Biochemist: How does a small helical binder cover exposed hydrophobic side chains when charged ones lie among them? That is the problem posed by this bacteriocin immunity protein from Eubacteriales.

The target sequence is: MNNSTWKSDPRLHAMDASKIALLASFADELASTPENERMRAFLNLNQKLQKESISFSADEKELLFDVLCESLSPPERQKAEMIRRLAGRLR

The starting minibinder, our first baseline, is: SEEEREEFIEELEKKLEKAKSFEEIASIVEEPIYFGDDEEDEEEKEELRARLLIIMLILLNGVQ

Structural biologist: Its third helix lies along target Phe26, Phe42 and Phe65, while the other two reach the target's C-terminal helix. All structures and binding changes here are computed, and none is confirmed by measurement.

Biochemist: Is the interaction likely to be reinforced by the first trial, p.Ile33Leu + p.Glu47Val + p.Leu48Met?

Structural biologist: No, likely left as is. Binder Leu33 meets target Pro75, Glu76 and Lys79 just as isoleucine does. Val47 and Met48 add contacts at the target's N-terminus, to no evident benefit.

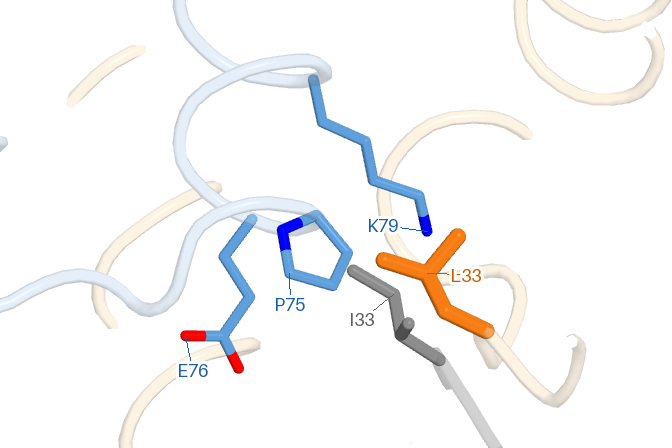
Substitution p.Ile33Leu beside target Pro75, Glu76 and Lys79, with the old side chain gray, the new orange and target residues blue. Each close-up shows one of several predicted models, with close polar atoms joined by dashes; the text counts only contacts that most of the models share.

Biochemist: What would you anticipate from p.Glu30Arg + p.Gly62Leu?

Structural biologist: A large predicted decline, with no reliable pose to inspect. Binder Glu30 pairs with target Arg38, so arginine there may be repelled. Alternatively, the binder's loop may need the flexibility of Gly62, which only grazes target Gln50.

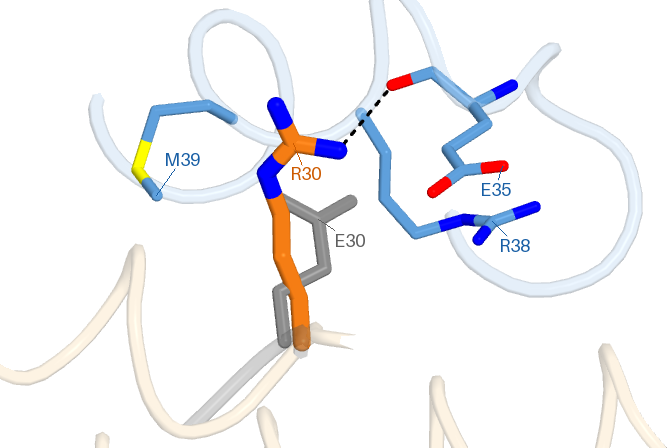
Substitution p.Glu30Arg near target Glu35, Arg38 and Met39.

Biochemist: Would p.Glu23Lys + p.Glu30Leu bind any differently from the baseline?

Structural biologist: Essentially no differently, by prediction. Binder Lys23 keeps the contact with target Leu43. Leu30 trades the salt bridge for nonpolar contact with target Arg38 and Met39, suggesting that the charge pair is replaceable.

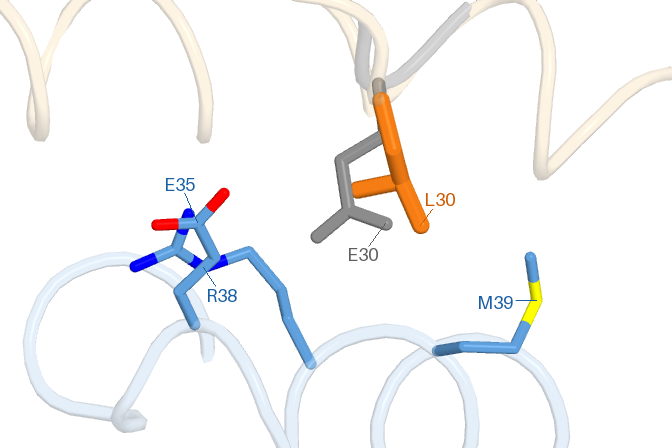
Substitution p.Glu30Leu near target Glu35, Arg38 and Met39.

Biochemist: Is p.Phe35Met + p.Arg51Gly better, worse or a tie?

Structural biologist: Worse, as modelled. Binder Arg51 lies against target Trp6 and Leu68 and hydrogen-bonds to Ser71. Glycine offers none of that and tends to destabilize helices. Binder position 35 also loses target Pro75, so either substitution could be responsible.

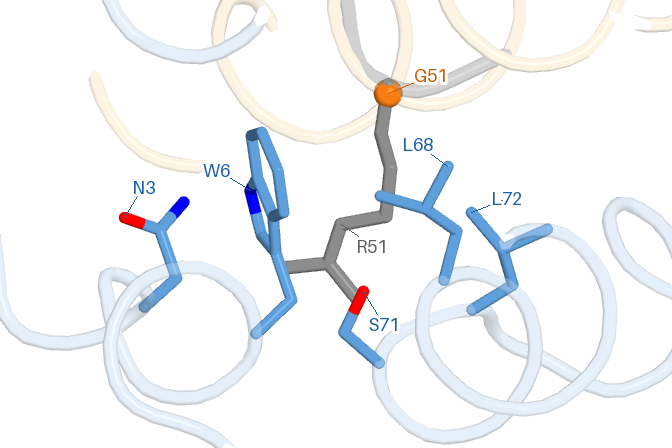
Substitution p.Arg51Gly near target Trp6, Leu68 and Ser71.

Biochemist: Give me the expected outcome of p.Glu30Gln + p.Ile58Val.

Structural biologist: Likely comparable to the baseline. Binder Gln30 stays against target Arg38 without the salt bridge. Val58, though shorter than isoleucine, still reaches target Leu23, Phe56, Lys61 and Leu64, which may explain the tolerance.

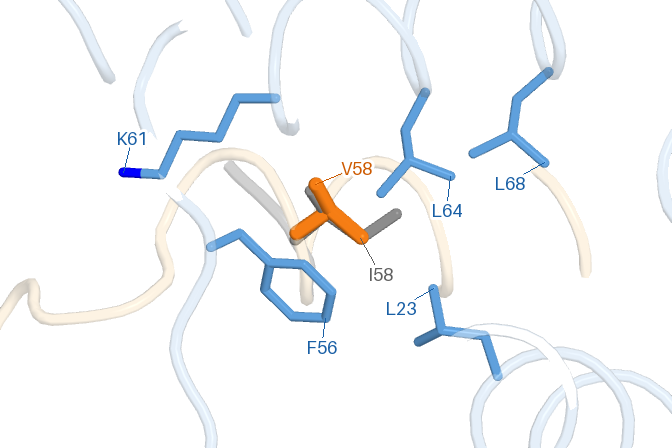
Substitution p.Ile58Val among target Leu23, Phe56, Lys61 and Leu64.

Biochemist: Tell me plainly whether p.Glu44Leu + p.Leu53Arg helps or harms.

Structural biologist: Neither, really, in the prediction. Binder position 44 only skims target Asn3 either way. Arg53 keeps leucine's contacts with target Leu30, Arg38 and Phe42, perhaps through its aliphatic stem. It also brings like charges together, and binder Glu46 loses its bridge to Arg38, without apparent cost.

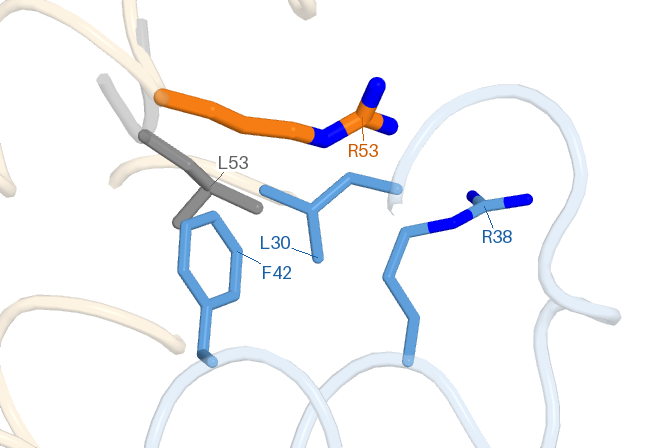
Substitution p.Leu53Arg beside target Leu30, Arg38 and Phe42.

Biochemist: Is p.Leu12Phe + p.Leu52Gly likely to strengthen the interaction?

Structural biologist: No, it is likely unchanged. Binder position 12 moves from target Lys79 and Met82 to Leu86, while Gly52 gives up target Ala80. Gains might offset losses, but the contacts don't settle that.

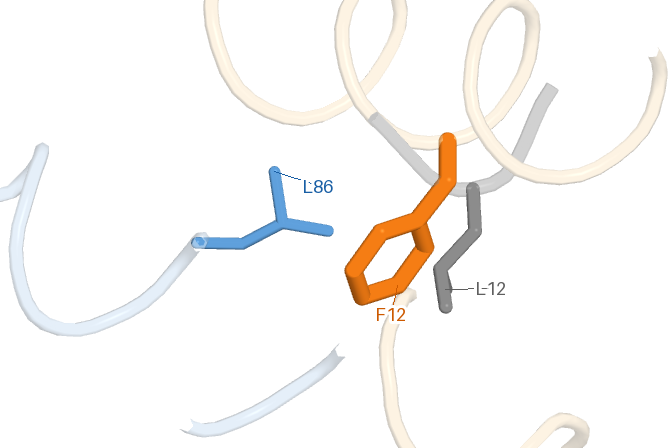
Substitution p.Leu12Phe near target Leu86, with the old binder laid onto the new pose.

Biochemist: What do you expect of p.Arg49Asn + p.Leu53Pro?

Structural biologist: A predicted decline. Binder Asn49 removes a positive charge near target Arg38, which ought to be welcome. However, Pro53 loses contact with Arg38, and binder Leu57 and Ile58 lose target Phe26 and Phe56, respectively. I suspect proline distorts the helix, though it isn't tested alone.

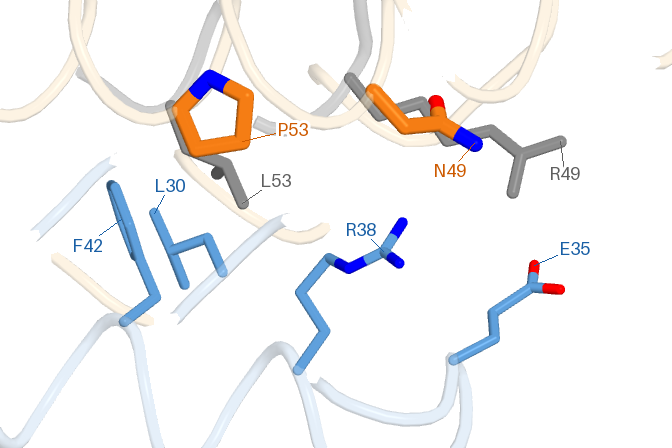
Substitutions p.Arg49Asn + p.Leu53Pro near target Leu30, Arg38 and Phe42.

Biochemist: Would p.Phe22Ile + p.Val29Ile change how the binder holds on?

Structural biologist: Hardly, according to the prediction. Binder Ile22 keeps target Phe42 and Asn46 but lets go of Leu43. Ile29 retains target Ile83 and the backbone hydrogen bond to Lys79, now also leaning against that lysine. Both positions stay hydrophobic.

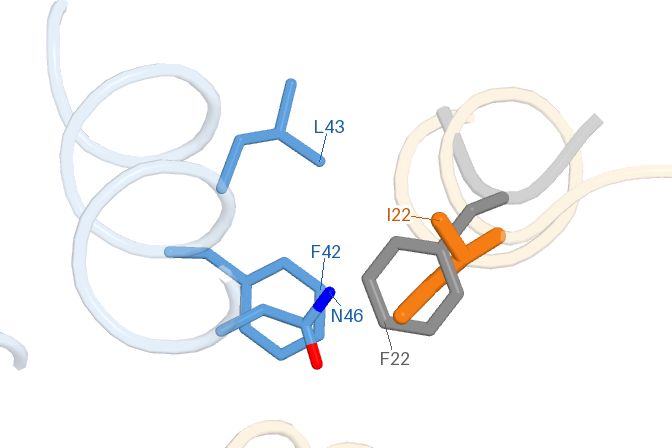
Substitution p.Phe22Ile near target Phe42, Leu43 and Asn46.

Biochemist: Better, worse or a tie for p.Ile9Leu + p.Ile25Trp?

Structural biologist: A computed tie. Binder Leu9 extends from target Gln78 to Lys79 and Met82. Trp25 covers target Ile83, Ala87 and Leu90 as well as Leu86, while binder Met56 loses Ile83. Broader coverage alone seems insufficient.

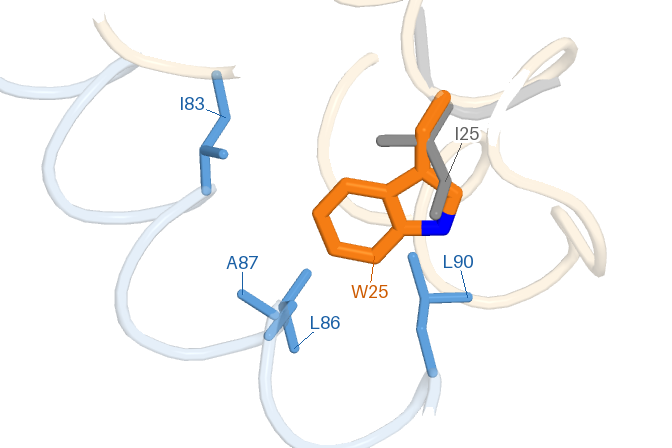
Substitution p.Ile25Trp beside target Ile83, Leu86, Ala87 and Leu90.

Biochemist: What is the expected outcome of p.Ile9Phe + p.Phe22Ile + p.Pro32Val?

Structural biologist: Likely much improved, and this becomes the baseline. Binder Phe9 leaves target Gln78 for Arg85 and Leu86. Val32 meets target Lys79, Met82 and Ile83, where proline has no lasting contact, and restores a backbone NH to its helix. Binder Leu12 shifts to target Leu86, while Ile22 largely withdraws. A better fit along the target's C-terminal helix is plausible, but no substitution earns sole credit.

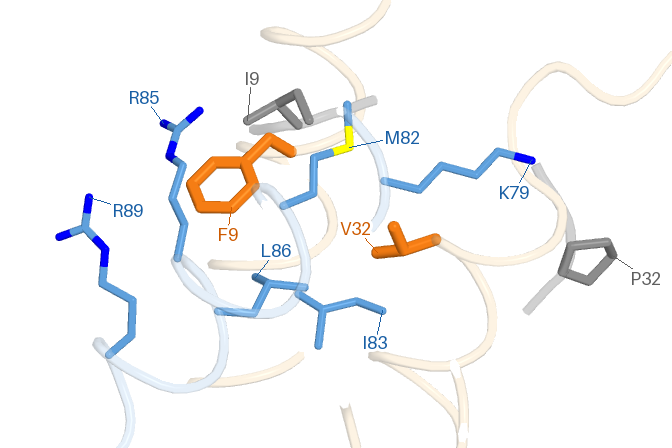
Substitutions p.Ile9Phe and p.Pro32Val along target Lys79, Met82, Ile83, Arg85 and Leu86, with the old binder laid onto the new pose.

Biochemist: Does p.Leu53Gln + p.Ile55Ala help or harm?

Structural biologist: It harms predicted binding greatly. Binder Gln53 keeps target Leu30 but loses Arg38 and Phe42, and Ala55 keeps target Phe65 but loses Leu68. Thinner hydrophobic packing is the probable cause. Since arginine is tolerated at 53, reach may matter more there than polarity.

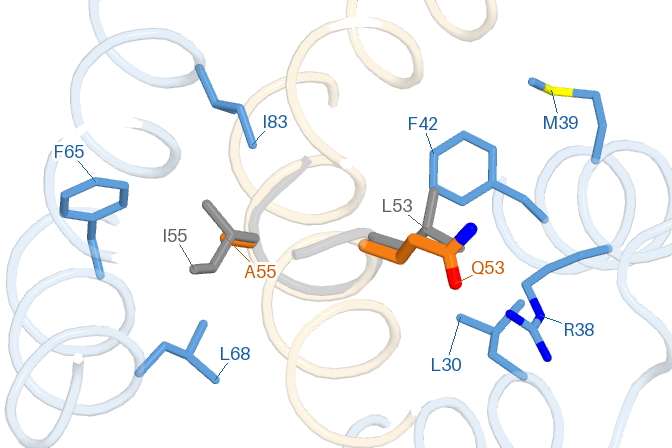
Substitutions p.Leu53Gln + p.Ile55Ala among target Leu30, Arg38, Phe42, Phe65 and Leu68.

Biochemist: Is the interaction likely to be reinforced by p.Val29Ile + p.Phe35Lys?

Structural biologist: Yes, likely reinforced, and both are carried forward. Binder Ile29 touches target Ile83 and Leu86 as valine does, and Lys35 keeps the backbone hydrogen bond to target Lys79. Binder Leu60 gains target Phe42, but the contacts explain little. Ile29 also appears in an earlier tie, so its partner or its context may matter.

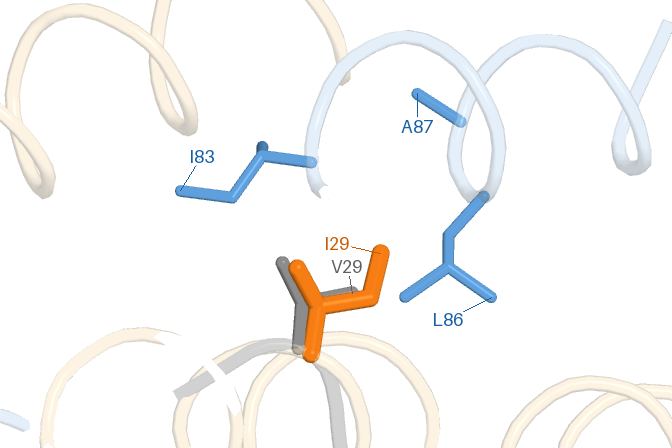
Substitution p.Val29Ile beside target Ile83, Leu86 and Ala87.

Biochemist: What would you anticipate from p.Phe9Lys + p.Arg51Lys?

Structural biologist: A decline, as computed. Binder Lys9 keeps target Met82 but loses Arg85 and Leu86. Lys51 still bonds to target Ser71 and picks up Asn3 and Leu72, yet loses Trp6 and the hydrogen bond to Leu68's backbone. Flat aromatic and guanidinium groups may suit these surfaces better than a flexible amine.

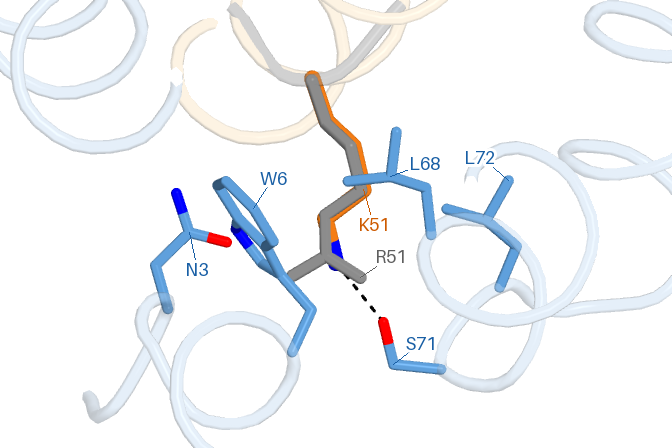
Substitution p.Arg51Lys near target Trp6, Leu68, Ser71 and Leu72.

Biochemist: Would p.Leu12Gln + p.Leu59Met bind any differently from the baseline?

Structural biologist: Yes, more weakly, the prediction says. Binder Gln12 still touches target Leu86, but sets a polar amide against a hydrocarbon. Met59 keeps target Arg84 and exchanges Ile83 for Lys61 and Phe65. Either could be the poorer fit.

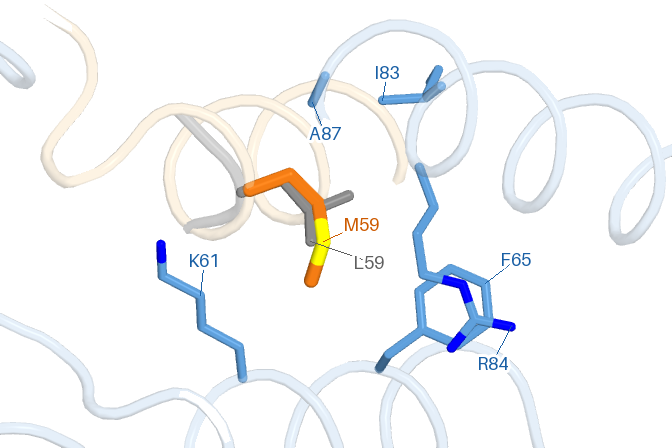
Substitution p.Leu59Met among target Lys61, Phe65, Ile83 and Arg84.

Biochemist: Is p.Glu46Gln + p.Glu47Lys better, worse or a tie?

Structural biologist: Predicted better, making it the new baseline. Binder Glu46 bridges to target Arg38 but sits near target Glu35, another acid. Neutral Gln46 hydrogen-bonds to both, plausibly relieving repulsion. Lys47 stays against target Asn3, and binder Glu44 and Arg51 gain hydrogen bonds to the target's N-terminal backbone, so either substitution may contribute.

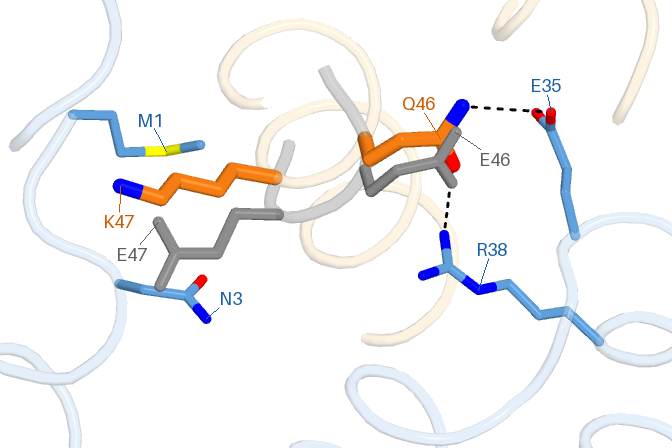
Substitutions p.Glu46Gln + p.Glu47Lys near target Met1, Asn3, Glu35 and Arg38.

Biochemist: Give me the expected outcome of p.Ala26Asp + p.Leu48Asn + p.Leu60Tyr.

Structural biologist: Likely severely impaired. Binder Ala26 nestles against target Met39 and Phe42, and aspartate loses both, perhaps because its charge is costly to bury. Asn48 stays by target Glu76, while Tyr60 leaves target Phe42 for Leu90. Uncovering Phe42 is a reasonable suspect, though the effects can't be separated.

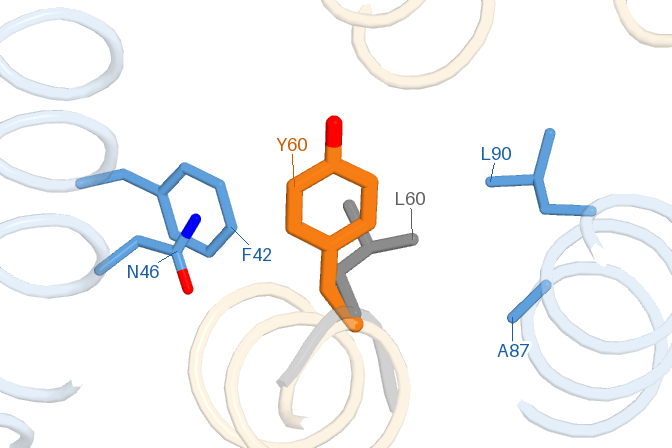
Substitution p.Leu60Tyr near target Phe42, Asn46, Ala87 and Leu90.

Biochemist: Which design comes out best overall?

Structural biologist: The one carrying p.Ile9Phe + p.Phe22Ile + p.Val29Ile + p.Pro32Val + p.Phe35Lys + p.Glu46Gln + p.Glu47Lys. It is predicted to bind far better than the start, with a confidently modelled interface.

Its sequence is: SEEEREEFFEELEKKLEKAKSIEEIASIIEEVIYKGDDEEDEEEKQKLRARLLIIMLILLNGVQ

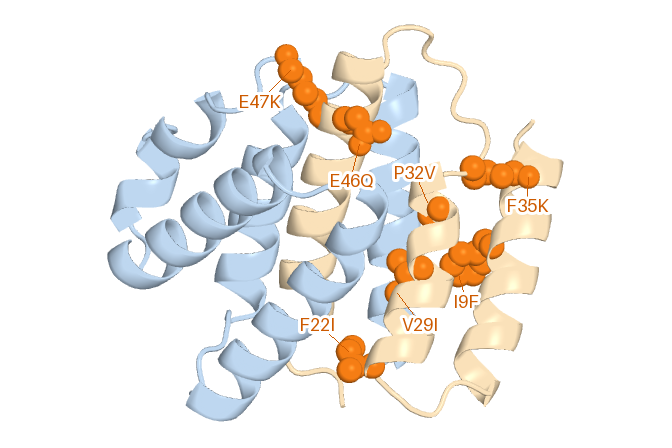
The whole final complex, with the target pale blue, the binder pale orange and side chains that differ from the start as orange spheres.

Biochemist: So what does this target want from a binder?

Structural biologist: The predictions favor hydrophobic cover on two surfaces, though combined substitutions leave individual assignments tentative. Binder positions 53 to 60 supply aliphatic side chains to the face bearing target Phe26, Leu30, Phe42, Phe65 and Leu68, with small Ala26 alongside. Binder Phe9, Leu12, Ile29 and Val32 line target Met82, Ile83 and Leu86.

Among polar residues, they favor binder Arg51, which combines packing against target Trp6 with hydrogen bonding, and a neutral amide at 46 between target Glu35 and Arg38. Binder position 30 accepts glutamate, glutamine or leucine.

They caution against proline at binder position 53, trimming 51 or 55, charge at 9 or 26, a polar group at 12, tyrosine at 60, and arginine at 30 together with leucine at 62.